# A Nanobody Against a Crp/Fnr Regulator: Notes on One Interface

## The site and the starting nanobody

The target is a Crp/Fnr family transcriptional regulator from Pseudomonadota, and its binding site sets very different chemistries side by side. One loop offers the broad aromatic face of Trp46, with Val47 and Tyr48 next to it, and then turns acidic at Glu50 and Asp52. Strands add the greasy Ile75 and the basic Arg37. A binder has to cover the nonpolar surface and answer charges of both signs at once.

Target sequence: MPPSLQFFMTIGDQLRQCRWFCRCDPAVQQAIAADGRLATLARGQWVYGEGDMATGIVIVLDGMLRLEAAAGEKIVLVGIARAGDAFGQSRQIGGGPRIVTAIASRPSRVLTISDTMLDRIGHRLPALWKATSELVYGQLDASVHGLAQMLSLRPRGRIAARLLTFARDAEVPLSQSDLAELCGLSRKVVSAHLAALEQAGAIRRGYRTIRLRDMAQLSRLVGA

The binder is a nanobody, numbered sequentially along the chain shown.

Starting nanobody sequence: QVQLQESGGGLVQAGGSLRLSCTYSGQFYGISIFGWFRQAPGKERETVATIYVSRGITQYADAVKGRFTISRDNAKDTVYLEMNSLKPEDTAVYYCASYGTDPDGFPYQNWGQGTQVTVSS

Structures and outcomes here are all computed, not measured: each change in binding is a structure prediction model's own rating of that variant's interface.

In the starting model, the binder's Tyr99 (CDR3) lies over the target's Trp46, Val47 and Tyr48. Its Tyr52 and Ile57 (CDR2) cover the target's Ile75. Binder Arg55 pairs with target Glu50, and binder Asp102 with target Arg37. This nanobody is the first baseline.

## CDR3 beside Trp46 and Asp52

The first mutant, Y99Q + T101S, changes two CDR3 residues, and the modelled interface improves. Tyr99 had hydrogen bonds to the target's Asp52 and to the backbone of Val47. Gln99 keeps the Asp52 bond and still lies against Trp46 and Tyr48, but lets go of Val47. Thr101 only grazed the target, whereas Ser101 hydrogen-bonds to the backbone of Met53. A plausible reading is that small polar side chains suit this acidic stretch, though the two mutations are not separated. Both enter the baseline.

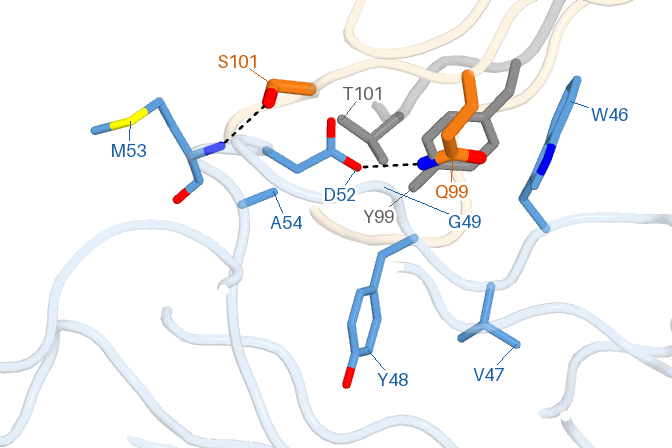
Y99Q + T101S beside the target's Trp46, Val47, Tyr48, Gly49, Asp52, Met53 and Ala54, with the old side chains gray, the new ones orange and the target's residues blue. The close-ups each come from a single predicted structure, whose polar contacts are dashed; a bond that most other predictions lack is treated as absent in the text.

S32L + I57V + F106W touches all three CDRs, and together the mutations are computed to be unfavorable. In the baseline, Ser32 hydrogen-bonds to the target's Asp52; Leu32 rests against Gly51 and Asp52 without that bond. Val57 holds on to Ile75 but loses Glu73 and Lys74. Phe106 had spread over several target residues, including Val47, Tyr48 and Thr112, while Trp106 meets only Ser114. Leucine's inability to hydrogen-bond through its side chain may be part of the cost at Asp52. The baseline is unchanged.

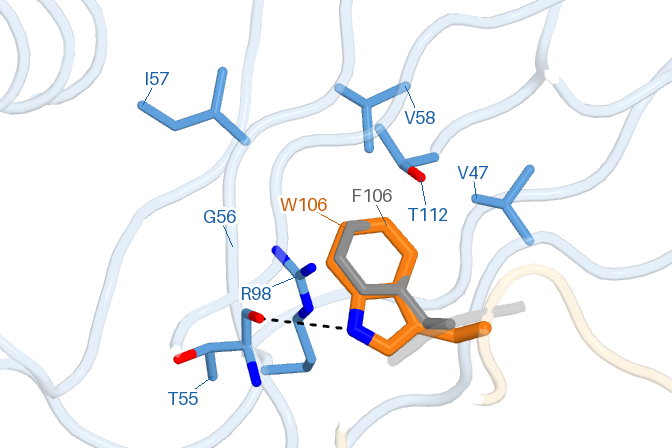
F106W near the target's Val47, Thr55, Gly56, Ile57, Val58, Arg98 and Thr112.

With I57S + G100L + S101D, the modelled interaction gets weaker. Ser57 keeps Ile75 but not Glu73 or Lys74, and Leu100 stays at the margin of Asp52, as Gly100 did. Asp101 retains the bond to the backbone of Met53 and adds one to that of Ala54, yet it also sits against the target's Asp52. Repulsion between those two negative charges probably outweighs the extra bond. The baseline stays as it was.

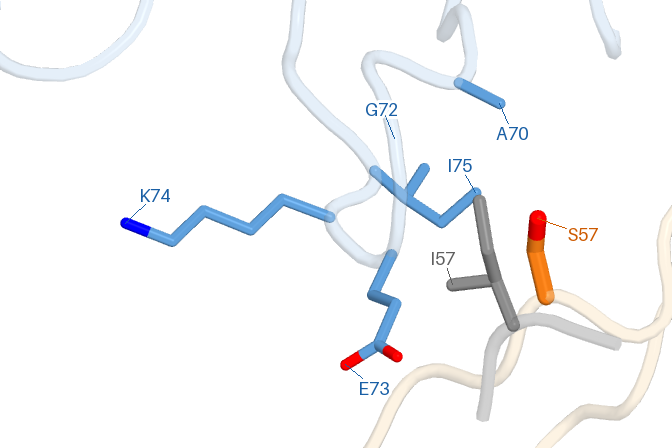
I57S near the target's Ala70, Gly72, Glu73, Lys74 and Ile75.

## Around Trp46, from CDR1 to CDR3

The next mutant combines I33L + F34L in CDR1 with Q109M at the far end of CDR3, and its modelled interface gets stronger. Leu33 keeps Ile33's contacts with the target's Trp46 and Gly49 and adds Thr101. Leu34 stays as peripheral to Trp46 as Phe34 was. Gln109 had a hydrogen bond to the backbone of Trp46; Met109 gives it up and lies against Gln45 and Trp46. Elsewhere, the binder's Tyr52 gains a hydrogen bond to Glu68, and Ser54 gains one to the backbone of Glu50. Flexible nonpolar side chains plausibly suit the Trp46 surface, but the gain belongs to the set. All three mutations join the baseline.

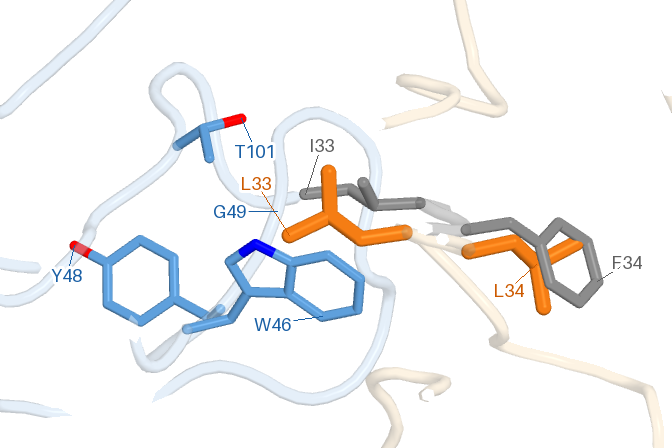
I33L + F34L near the target's Trp46, Tyr48, Gly49 and Thr101.

G35S + Y52S makes the modelled interface deteriorate sharply. Tyr52, in CDR2, covers the target's Ile75 and Thr101 and hydrogen-bonds to Glu68; Ser52 has no lasting contact at all. Ser35 has none either, though Gly35 had little to lose. The whole pose moves, and the binder's Ser32 and Leu33 come away from Gly49. Serine is probably too small to fill tyrosine's place, although G35S may share the blame. The baseline holds.

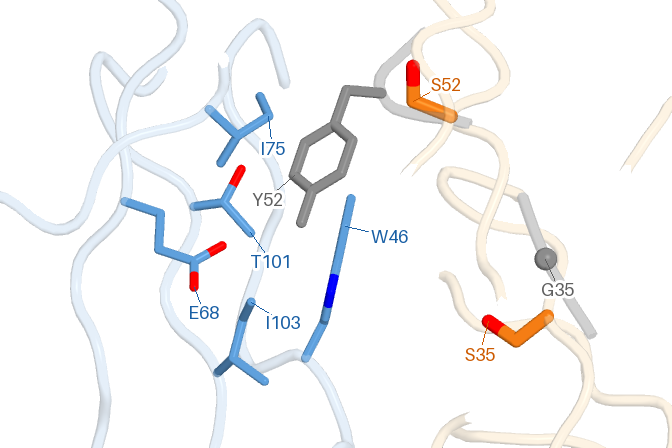
Y52S + G35S near the target's Trp46, Glu68, Ile75, Thr101 and Ile103.

For L34S + S54A + D102E, the modelled interface is essentially unchanged. Ser34 remains on the fringe of Trp46, and Ala54 loses the hydrogen bond to the backbone of Glu50. Glu102 preserves the salt bridge to the target's Arg37, as expected when one acid replaces another. With no gain, the baseline is kept.

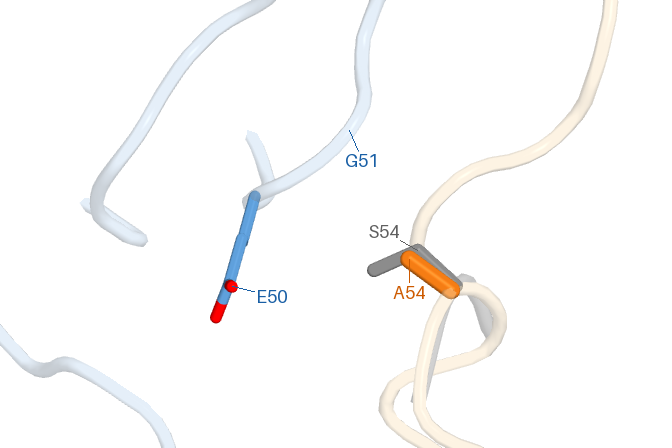
S54A near the target's Glu50 and Gly51.

A97K + S98L, at the start of CDR3, is computed to be unfavorable. Ala97 sits snugly against the target's Trp46, while Lys97 merely skirts Gly44. Ser98 grazed Trp46, and Leu98 finds no lasting contact. The pose moves again: Ser32 and Leu33 leave Gly49, even as Ser32 and Tyr52 reach Trp46. A long, charged lysine is likely a poor stand-in for a small nonpolar residue here. The baseline does not move.

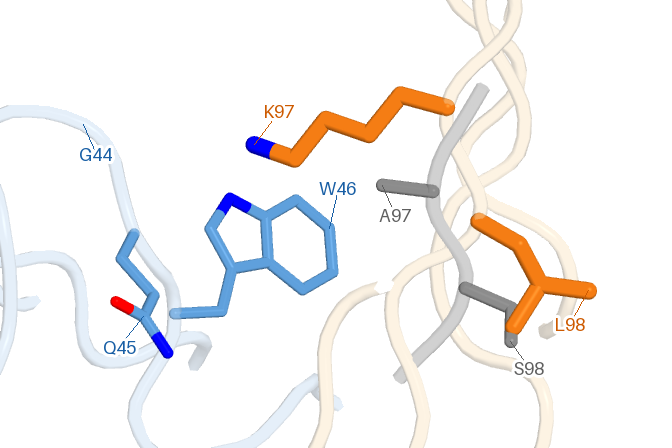
A97K + S98L near the target's Gly44, Gln45 and Trp46.

## The Ile75 strand and the outer end of CDR3

I57L + F106Y pairs a CDR2 mutation with one in CDR3, and the modelled interaction gets stronger. Leu57 keeps the same neighbors as Ile57, the target's Glu73 and Ile75. Tyr106 keeps Phe106's contacts with Arg37, Thr112, Ile113 and Ser114, drops Met117, and gains a hydrogen bond to the backbone of Asp35. A ring that also carries a polar group may suit this mixed surface better than a purely nonpolar one. The model loses the salt bridge between binder Glu44 and target Arg43, but improves regardless. Both mutations are carried forward.

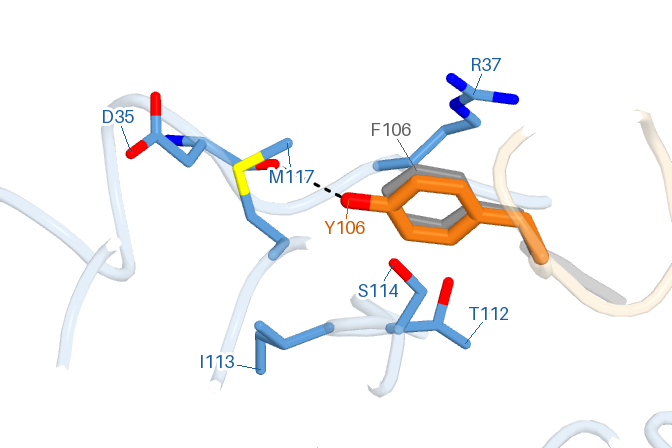
F106Y near the target's Asp35, Arg37, Thr112, Ile113, Ser114 and Met117.

Y52T + S98P brings a large deterioration in the modelled interface. Thr52 just reaches Ile75 and loses both Thr101 and the hydrogen bond to Glu68. Pro98 has no lasting contact, and the binder's Leu33 loses Gly49 and Thr101. The Glu44–Arg43 salt bridge returns without rescuing the prediction. Threonine is probably too short for this position, though S98P is not cleared. The baseline stands.

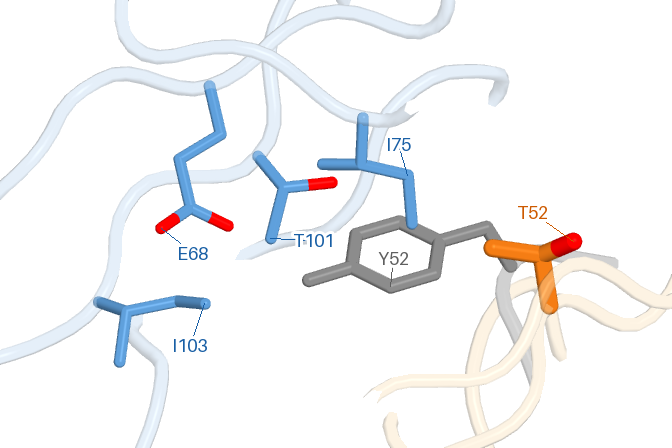
Y52T near the target's Glu68, Ile75, Thr101 and Ile103.

L33V + T50I + G105V is computed to be strongly unfavorable, and the model cannot place the binder reliably. In the baseline, Leu33 and Thr50 both lie against the target's Trp46, and Gly105 passes close to Ala54, Thr55 and Ser114. With no trustworthy pose, the contacts do not show which mutation does the damage. The baseline is retained.

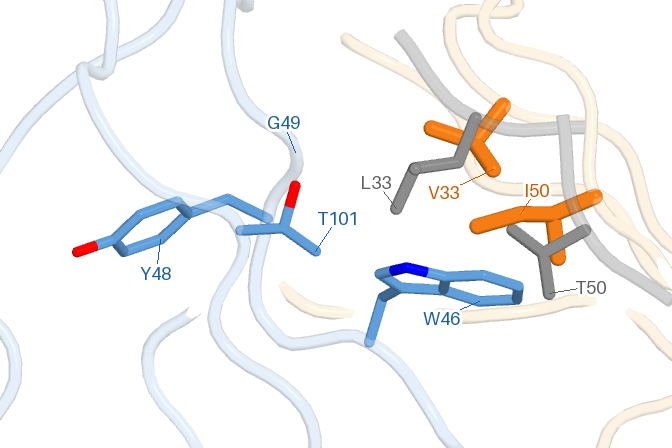
L33V + T50I near the target's Trp46, Tyr48, Gly49 and Thr101.

For Y29F + L57F + D102I, the modelled interface is far weaker. Phe57 actually gains a neighbor, Ala70, while keeping Glu73 and Ile75, and position 29 has no lasting contact before or after. Ile102, however, loses the salt bridge to the target's Arg37, and Tyr52 loses its bond to Glu68. An uncharged side chain cannot pair with arginine's charge, which likely contributes. The baseline remains.

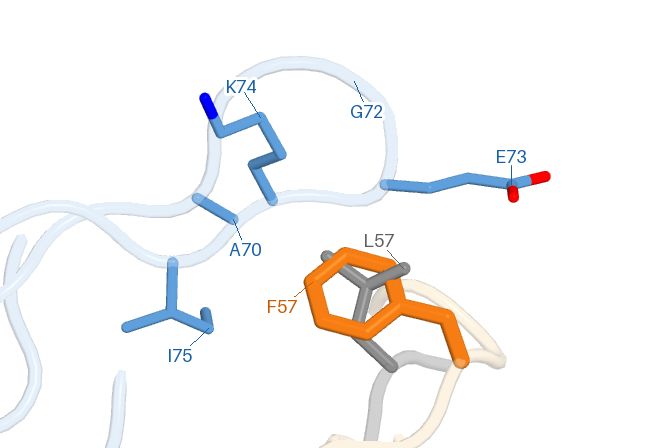
L57F near the target's Ala70, Gly72, Glu73, Lys74 and Ile75.

## The acids facing Arg37

T50I + D104F leaves the modelled interface far worse, again without a dependable pose. Asp104, in CDR3, forms a salt bridge with the target's Arg37, and its backbone hydrogen-bonds to Ser114. Phenylalanine carries no charge to offer Arg37, a likely part of the loss, but T50I alters a residue that touches Trp46 and may matter too. The baseline is unaltered.

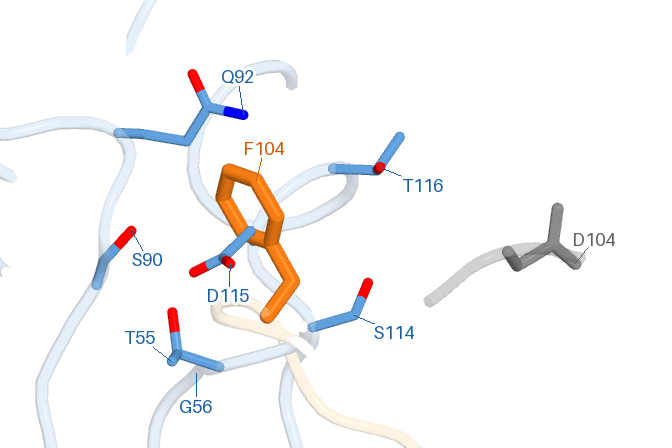
D104F, laid onto the baseline's pose, near the target's Thr55, Gly56, Ser90, Gln92, Ser114, Asp115 and Thr116.

R55Y + S98V + D104W is also computed to be highly unfavorable, with no pose worth reading in detail. Two baseline salt bridges are at stake: Arg55 with the target's Glu50, and Asp104 with Arg37. Neither tyrosine nor tryptophan can supply the charge removed, which plausibly hurts, but the shares cannot be divided. The baseline persists.

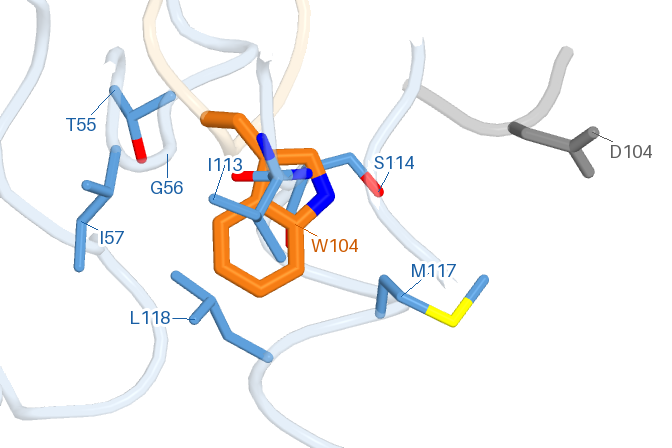
D104W, laid onto the baseline's pose, near the target's Thr55, Gly56, Ile57, Ile113, Ser114, Met117 and Leu118.

Y52I + D102P weakens the modelled interaction plainly, though less drastically. Ile52 still covers Ile75 but loses Thr101 and the hydrogen bond to Glu68. Pro102 has no lasting contact and gives up the salt bridge to Arg37. Ser101 gains a hydrogen bond to Asp52, which does not compensate. Isoleucine can replace tyrosine's nonpolar contact but not its polar one, a likely part of the cost. The baseline is again kept.

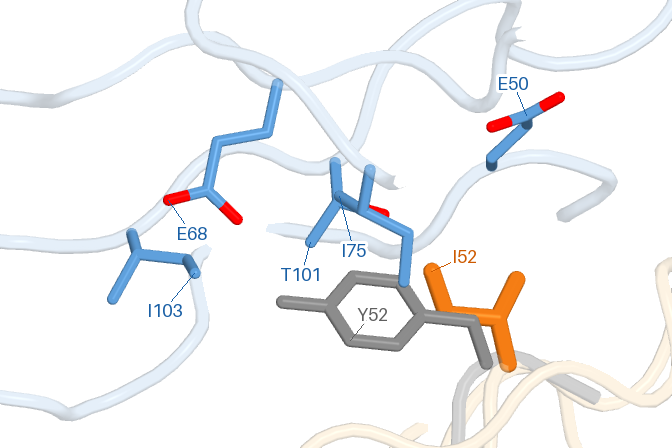
Y52I near the target's Glu50, Glu68, Ile75, Thr101 and Ile103.

## The best design and what this target wants

The best design is therefore the I57L + F106Y mutant, which also carries Y99Q + T101S and I33L + F34L + Q109M. Its modelled interface is far better than that of the starting nanobody.

Best design sequence: QVQLQESGGGLVQAGGSLRLSCTYSGQFYGISLLGWFRQAPGKERETVATIYVSRGLTQYADAVKGRFTISRDNAKDTVYLEMNSLKPEDTAVYYCASQGSDPDGYPYMNWGQGTQVTVSS

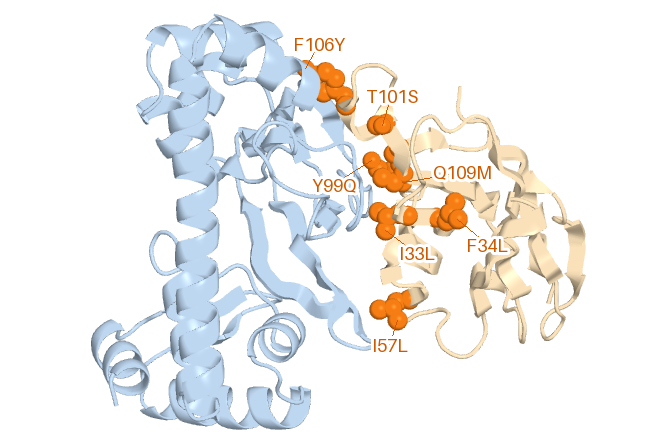
The whole final complex, with the target pale blue, the binder pale orange and the side chains that differ from the start shown as orange spheres.

Around the target's Trp46, the predictions favor compact or flexible side chains from the binder: Leu33, Thr50, Ala97, Gln99 and Met109. Lysine at 97 and isoleucine at 50 appear only in mutants that do worse, always with companions.

Over Ile75, they favor Tyr52 beside an aliphatic residue at 57. Serine, threonine and isoleucine at 52 all accompany losses, which suggests that both tyrosine's size and its polar group matter. At 57, leucine belongs to an improved set, while valine, serine and phenylalanine belong to weaker ones.

Charge needs matching. Arg37 is met by acids at binder positions 102 and 104; glutamate is tolerated at 102, whereas every uncharged replacement at either position comes with a loss. Arg55 answers Glu50. Near Asp52, hydrogen-bonding residues such as Ser32 and Gln99 look suitable, and another acid at 101 looks risky. At 106, tyrosine is favored over tryptophan, again on the evidence of combined mutations.

Because no mutation was modelled alone, these are leanings rather than rules, and whether any of these nanobodies really binds is unknown.